# Design review: a helical minibinder for peptidyl-tRNA hydrolase

The site on this bilaterian peptidyl-tRNA hydrolase poses a mixed chemical problem. Its central helix offers mostly small side chains and exposed backbone, while lysines and glutamines sit around the edges. A binder has to cover a largely nonpolar surface while accommodating the polar groups beside it.

Target sequence: MLDTGSLTSMAIGAGIGLIIGWITRSRLYRNVGNVSAFRTATGSSDGFFKGPKEEHKLVLVVRNDLKMSKGKIAAQCSHAAVACVAQMQISDPETLKRWLDLGQAKVVVKINDEESMLAVEKKARSLGLNTKIIRDAGRTQVAPSTRTVLGVGPAPVSVLDEVTGHLKLM

Starting binder, 67 residues: QEDGEEDEEEEEEEEEEEEEEQQAKLIALINQPLQQFLNNMKNGKGEEAWERFEEFLEELEELDERQ

The predicted pose of the binder on its target:
């Protein structure tokens, strides 16, 4: 009935569609009465989207001083990514939807101490960015509650670069 | 002095290429449990999505212990 390409697209779209459906439903509930206000409030300001599709990414900041193995880094980063998605579904579902639609780009960077990680989080929050610090559960050789990964975003690349652009890739 | 600057540029380019390759490998590892979680959520399996995700994270950590 459907060709193979359509089935593959439906499977990927259905997964993103359920998450996007939850985001869209929440947006509809919030914005049903504001369609007119949206047009009035923006006026001719639709030009705020200078580029039609600015790249979005999720930045994952890893404590390189902890000397975590590659598998542990990946696990902690995945945890941070899921936590950021869950938080953004509530706080800024439109930005989350754009990141999901644009391919869920990620960048993993390193940082060498806890104080620097907390400073990055503080700066990100001052710019209105979503953040989440993952603390290790204590199942490994790292001490319980150790801050291992900071997730920042998802958000436009330009804003993220102001906070994390100086950090080197992991 | 001139040769020193050229050597530094070549060394920096090699480091950037290595970092990009390591980045791609790390992102591939991160994407596996994340995509599984997102797929399970879209299939209406919220409780299972979290449980399977936690199991996947344990498997990732165990791979390093085997090596």
């Amino acid at each position: 009935m459907l060709d193979t390409g359509s089935l593959t697209s439906m499977a990927i779209g259905a997964g993103i569609g359920l998450i996007i459906g939850w985001i869209t439903r929440s947006r509809l509930y919030r914005n049903v009465g504001n369609v007119s206000a949206f047009r009035t409030a923006t006026g001719s300001s639709d030009g705020f989207f200078k580029g039609p599709k600015e790249e979005h990414k999720l930045v994952l900041v890893v404590r390189n001083d902890l000397k975590m193995s590659k598998g542990k880094i990946a696990a902690q980063c995945s945890h941070a990514a899921v936590a950021c998605v869950a938080q953004m579904q509530i706080s800024d579902p439109e930005t989350l939807k754009r990141w999901l639609d644009l391919g869920q780009a990620k960048v993993v960077v390193k940082i060498n101490d806890e104080e620097s990680m907390l400073a990055v989080e503080k700066k990100a929050r001052s710019l209105g960015l979503n953040t989440k610090i993952i603390r290790d559960a204590g199942r490994t050789q790292v001490a319980p509650s150790t801050r291992t990964v900071l997730g920042v975003g998802p958000a436009p690349v330009s804003v993220l670069d102001e906070v994390t652009g100086h950090l080197k890739l992991m | 002095q001139e040769d020193g600057e050229e050597d530094e540029e070549e060394e920096e380019e090699e480091e950037e290429e290595e970092e990009e390759e390591q980045q791609a490998k790390l992102i591939a590892l991160i994407n596996q449990p994340l995509q599984q979680f997102l797929n399970n959520m879209k299939n209406g399996k919220g409780e299972e999505a979290w449980e399977r995700f936690e199991e996947f994270l344990e498997e990732l950590e165990e791979l390093d212990e085997r090596q």

All structures and outcomes here were computed, and none was tested experimentally. The binder met the target with two helices. Each variant was compared with the parent, the best design at that point, and its changes were carried forward only where stated.

## Q22M, R52N and F53H

Binder F53, in the second helix, packed against target S78, H79 and V82. Q22 grazed target M170, and R52 made no steady contact. This variant was predicted to bind far more weakly than the parent. M22 reached target K70 and M170, but H53 kept only V82, and binder I30 lost its backbone hydrogen bond to target S78. Poorer coverage of the central helix may have contributed.

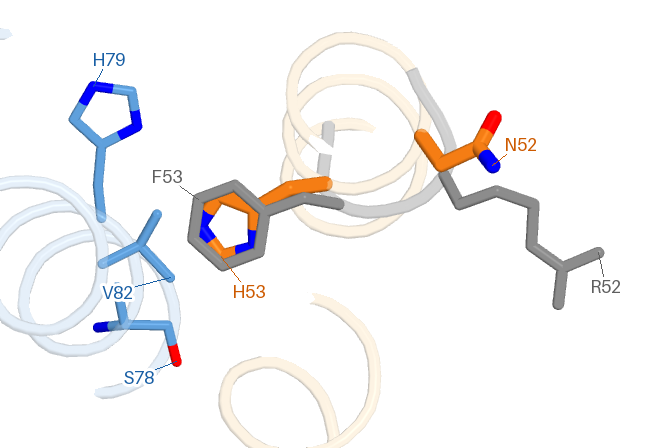
F53H and R52N near target S78, H79 and V82, with old side chains gray, new ones orange and target residues blue. In every panel, a dashed line is a polar contact in that particular model; the description keeps to bonds found in a majority of the models.

## F53H

Here only the phenylalanine lying over target S78, H79 and V82 was changed. The predicted effect was a reduction in binding. Histidine lost H79, and the shifted binder again gave up the I30 hydrogen bond. In this parent, a smaller, more polar ring apparently filled the space less well.

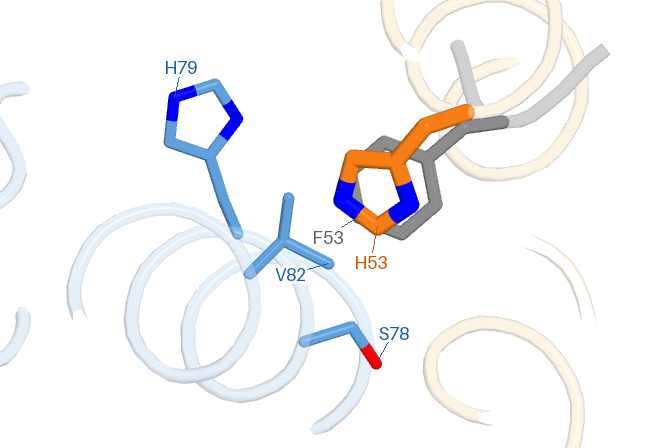
F53H beside target S78, H79 and V82.

## I30Q, N31Q and L34S

In the first helix, binder I30 packed on target L60, A74, C77 and S78, N31 hydrogen-bonded to K106, and L34 covered A81 and V82. With these changes, the target was predicted to be engaged far worse, and no reliable pose emerged. Making two central hydrophobic residues polar was a plausible cause.

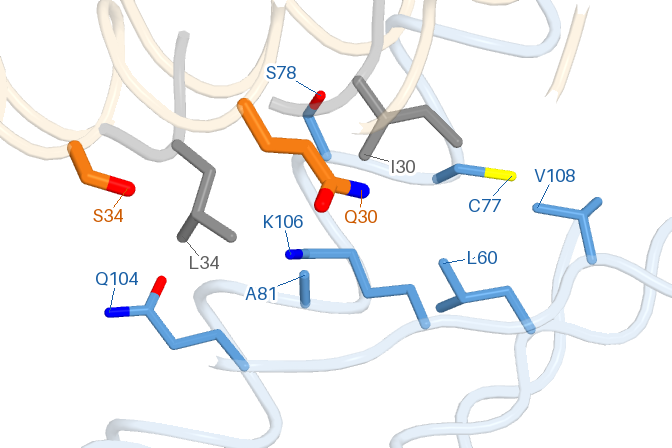
I30Q and L34S laid onto the parent's pose, near target L60, C77, S78 and A81.

## I27V, L29F and K42A

Binder I27 brushed target K106 and V108, L29 packed on K70 and A74, and K42 had no steady partner. For predicted binding, the combination was about neutral. V27 settled against K106 and F29 retained A74, suggesting that these positions accepted other nonpolar shapes.

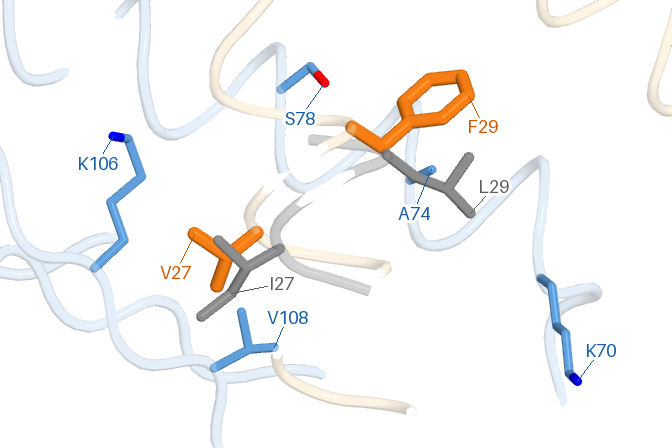
L29F and I27V near target K70, A74, K106 and V108.

## E19D, N31D and E61D

Binder E19 grazed target L169, N31 hydrogen-bonded to K106, and E61 formed a salt bridge with K72 while packing on A75. The models made this variant a looser partner. D31 gained a salt bridge to K106, but D61 barely reached K72, and binder D64 lost hydrogen bonds to the target backbone. Aspartate at 61 was probably too short.

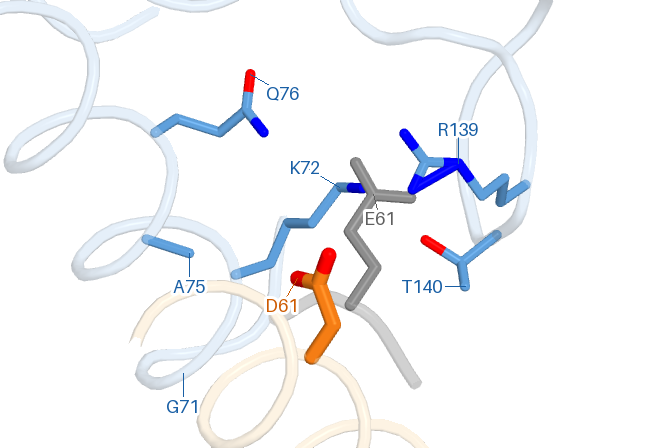
E61D near target K72, A75 and R139.

## Q23F, N31T and K42F

Binder Q23 hydrogen-bonded to the backbone of target V108, and N31 to K106, while K42 was free. Predicted binding was far weaker than the parent's, with no dependable pose. Phenylalanine cannot supply the side-chain hydrogen bond at 23, and threonine may fall short of K106, but neither explanation was isolated.

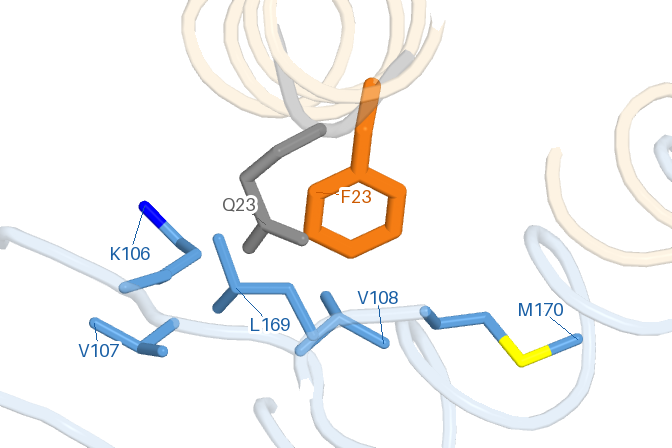
Q23F laid onto the parent's pose, near target V108, L169 and M170.

## L34H, Q35N and K42I

Binder L34 covered target A81 and V82, Q35 hydrogen-bonded to Q104, and K42 made no lasting contact. The computed effect on binding was roughly neutral. H34 kept leucine's partners, added W99 and hydrogen-bonded to K106, while N35 lost the bond to Q104. The gains may have offset the loss.

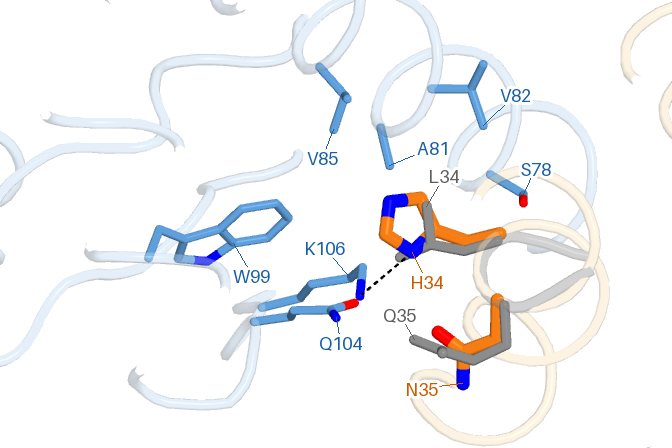
L34H and Q35N near target V82, W99, Q104 and K106, with the parent laid onto the new pose.

## E19A, Q23N and R66D

Binder E19 grazed target L169, Q23 bonded to the V108 backbone, and R66 lay free in the tail. This variant was predicted to engage the target better and became the parent. N23 preserved the hydrogen bond and added packing on L169, although the shifted binder lost some contacts with S78 and A81. The shorter amide may have suited the strand, but the credit could not be divided.

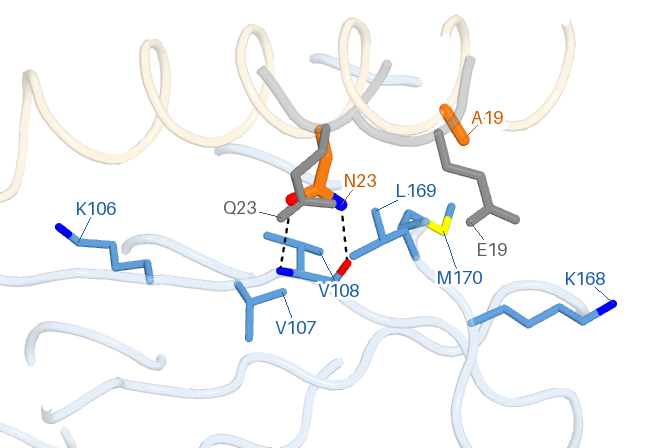
Q23N and E19A near target V108, L169 and M170.

## L34Q, L60V and D64E

Binder L34 now only skimmed the area around target V82, and binder L60 packed on A74 and A75. D64 hydrogen-bonded to target S69 and the backbone of G71 and K72. For predicted binding, these changes were harmful. Q34 bonded to Q104 and K106, but V60 lost A74 and E64 lost both backbone bonds. The longer acid probably fitted poorly at the start of the target helix.

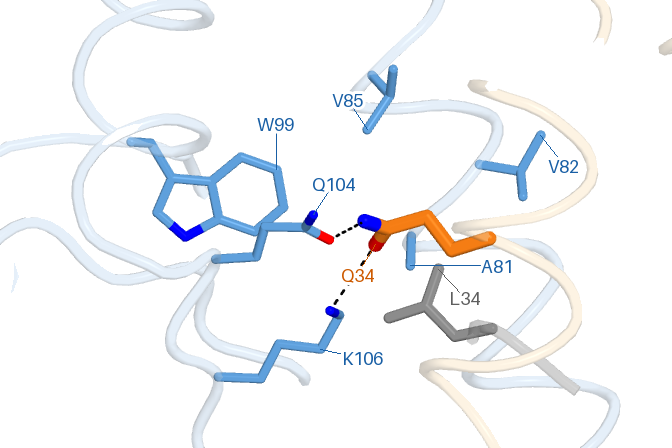
L34Q near target V82, V85, Q104 and K106.

## L26I, M41V and D64V

Binder L26 packed on target I73, A74 and V108, M41 had no steady partner, and D64 bonded around S69, G71 and K72. The result was a far looser partner in the models. I26 retained only I73, and V64 barely reached S69. Lost packing and lost hydrogen bonds probably compounded each other.

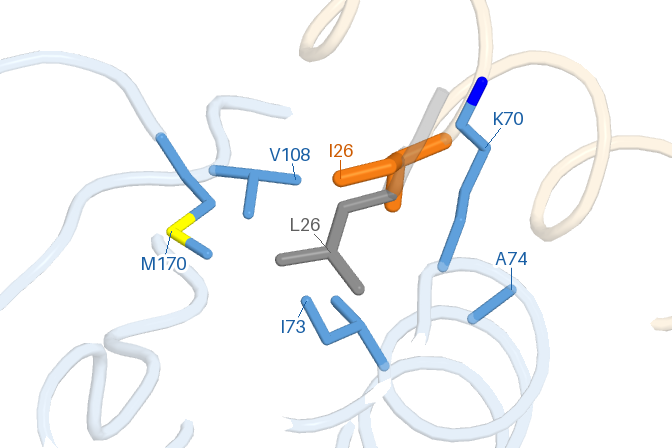
L26I near target I73, A74 and V108, with the parent laid onto the new pose.

## A19K, L38F and L60A

Binder A19 brushed target M170, L38 skimmed V85, L100 and Q104, and binder L60 covered A74 and A75. Binding was predicted to be weaker than the parent's. F38 packed on V85, but K19 found no partner and A60 hardly touched the target. Alanine likely lacked the reach to cover such small residues.

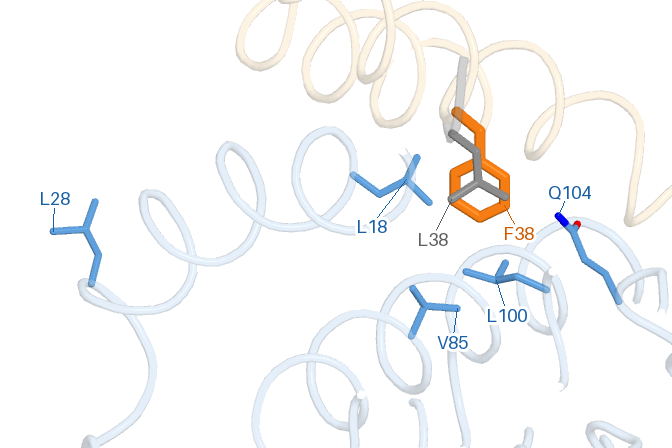
L38F near target V85, L100 and Q104.

## L29D, N40V and K42F

Binder L29 rested on target A74, while N40 and K42 made no steady contacts. The predicted effect was a large reduction in binding. V40 found target W22 and F42 found Q89 and L100, but D29 barely met A74, and the second helix lost packing on A74, A75 and H79. A carboxylate beside this nonpolar patch was a likely liability.

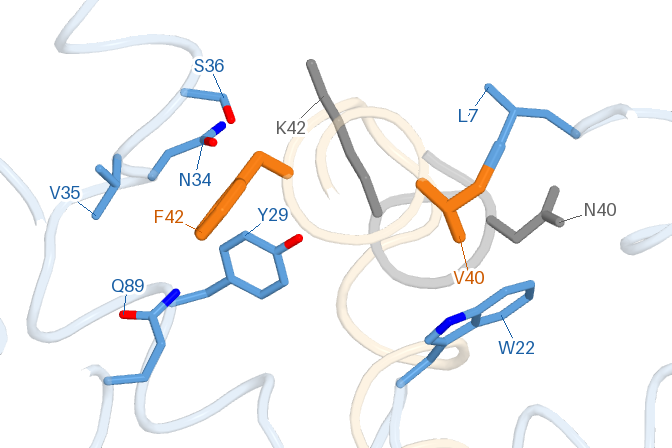
K42F and N40V near target W22, Y29 and Q89.

## K45F, F53I and L60V

Binder K45 sat free in the connecting loop, F53 covered target S78, H79 and V82, and binder L60 covered A74 and A75. With these changes, modelled engagement was far worse. F45 and I53 made no steady contacts, and V60 only grazed A75. The shorter, β-branched residues apparently could not reach the central helix.

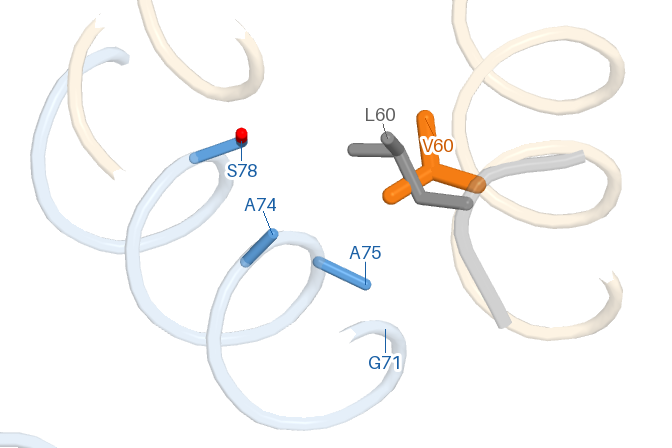
L60V near target G71, A74, A75 and S78.

## P33A

Binder P33, within the first helix, lightly touched target S78. For predicted binding, its replacement was essentially inconsequential. Alanine made the same light contact. It generally suits helices better than proline, but no advantage appeared here.

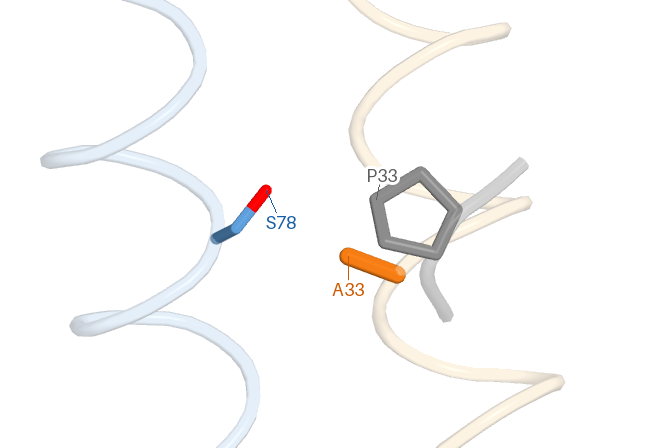
P33A beside target S78.

## E58S

Binder E58 had paired with target R139 in the starting design, but had no steady partner in this parent. The variant was expected to be a nearly unchanged partner. Serine also made no contact, consistent with a dispensable charge.

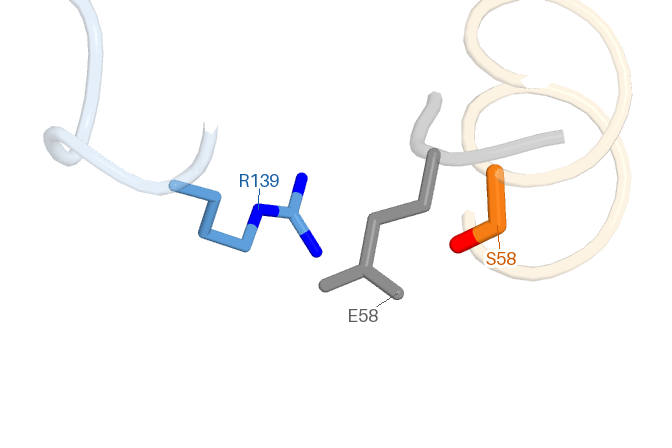
E58S near target R139.

## K45I

Binder K45, in the loop, had no lasting contact with the target. Predicted binding was weaker than the parent's. The pose shifted, but isoleucine made no contact either, so the contacts did not explain the loss.

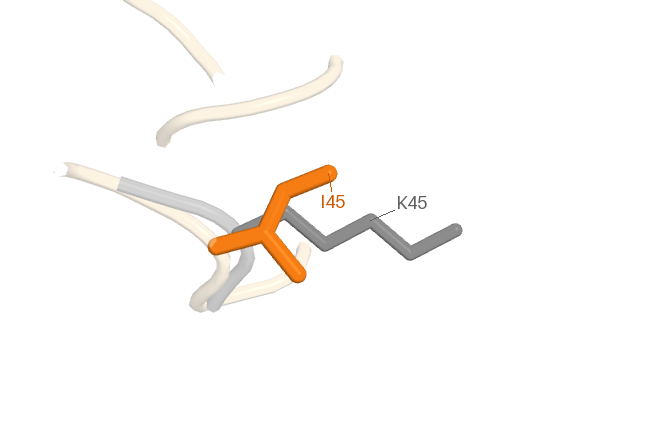
K45I with the parent laid onto the new pose, and no target residue close enough to draw.

## G46I

Binder G46, at the start of the second helix, had no steady partner. The computed effect on binding was an improvement, and this variant became the parent. The pose shifted without I46 gaining a steady contact. Replacing a flexible glycine may have stiffened the binder, though the contacts offered no explanation.

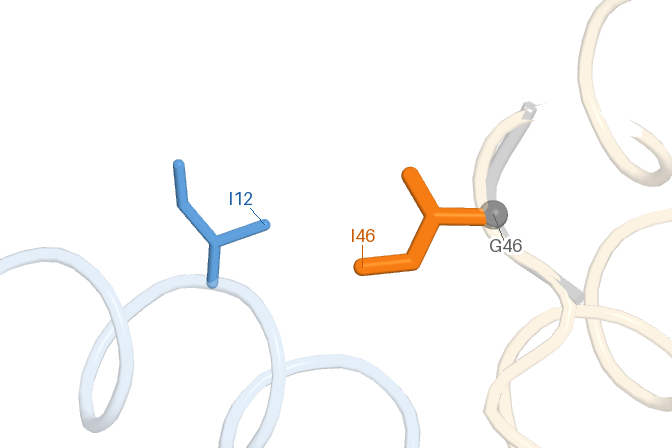
G46I near target I12, with the parent laid onto the new pose.

## L29F, P33A and F53H

Binder L29 packed on target A74, P33 grazed S78, and F53 covered S78, H79 and V82. This variant was predicted to engage the target better and became the parent. F29 kept A74, A33 stayed in light contact, and H53 kept only V82, while binder L34 gained target V85 and L57 gained S78. F53H alone had been unfavorable in the starting design, so its effect apparently depended on its surroundings, or the accompanying changes outweighed it.

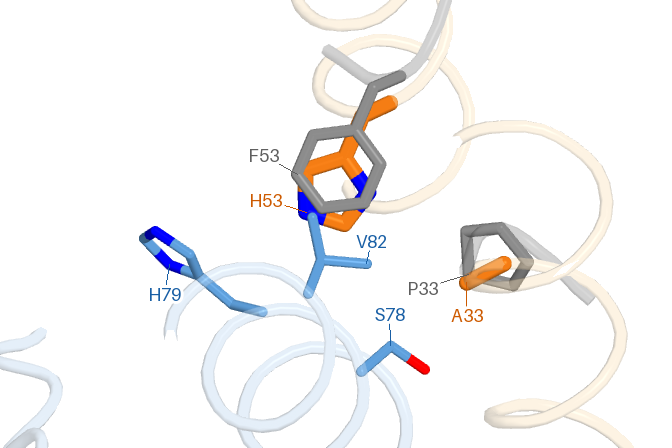
F53H and P33A near target S78, H79 and V82, with the parent laid onto the new pose.

## D64V

Binder D64 hydrogen-bonded to target S69 and the backbone of G71 and K72. For predicted binding, valine was harmful. The binder adopted a different pose, with V64 against target I16, away from the site. This single change suggested that aspartate helped fix the binder's position by capping the target helix.

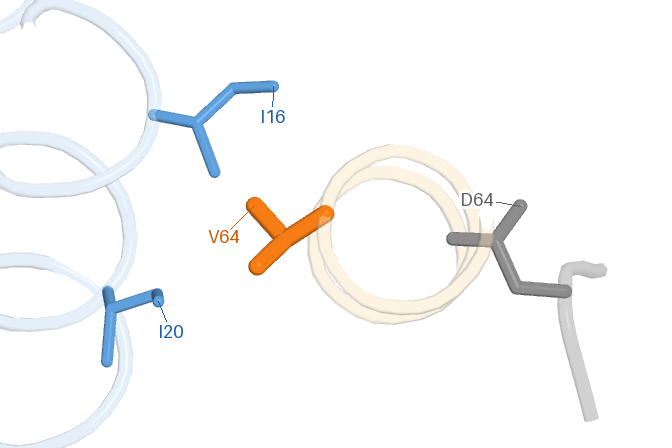
D64V near target I16 and I20, with the parent laid onto the new pose.

## The resulting design

The best design carried E19A, Q23N, L29F, P33A, G46I, F53H and R66D. Its interface was modelled with confidence, and it was predicted to bind far better than the start.

Final sequence: QEDGEEDEEEEEEEEEEEAEEQNAKLIAFINQALQQFLNNMKNGKIEEAWERHEEFLEELEELDEDQ

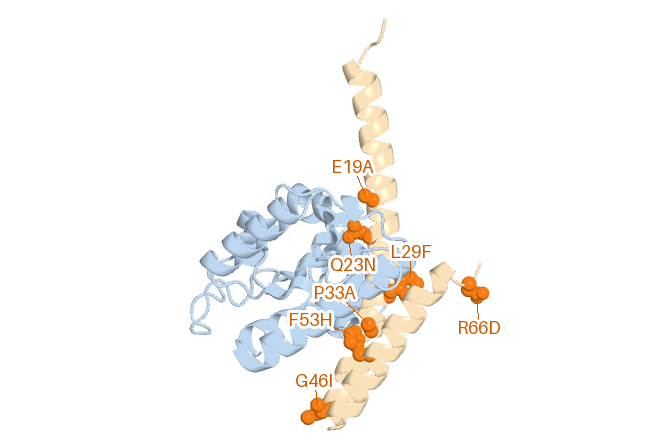
The final complex, with the target pale blue, the binder pale orange and side chains that differ from the start as orange spheres.

## What this target wants

The predictions favored broad, mostly hydrophobic coverage of the target's central helix. Binder L26, F29, I30, L57 and L60 covered the stretch from target I73 to H79, while L34, F37, W50 and H53 gathered around V82. Position 53 did best with a ring, with the choice between phenylalanine and histidine depending on context. Position 34 tolerated histidine in one combination.

At the edges, the predictions favored polar groups of the right length: aspartate at 64 for target S69 and the G71 and K72 backbone, glutamate at 61 for K72, asparagine at 31 for K106, and an amide at 23 for the V108 backbone.

They argued most directly against removing D64. Shortening binder L60 or E61, and putting polar residues at 29 or 30, also accompanied losses, although always alongside other changes. New peripheral contacts did not rescue variants that lost central packing. Positions 45 and 46 mattered without steadily touching the target, so changes near the binder's turn should not be assumed neutral.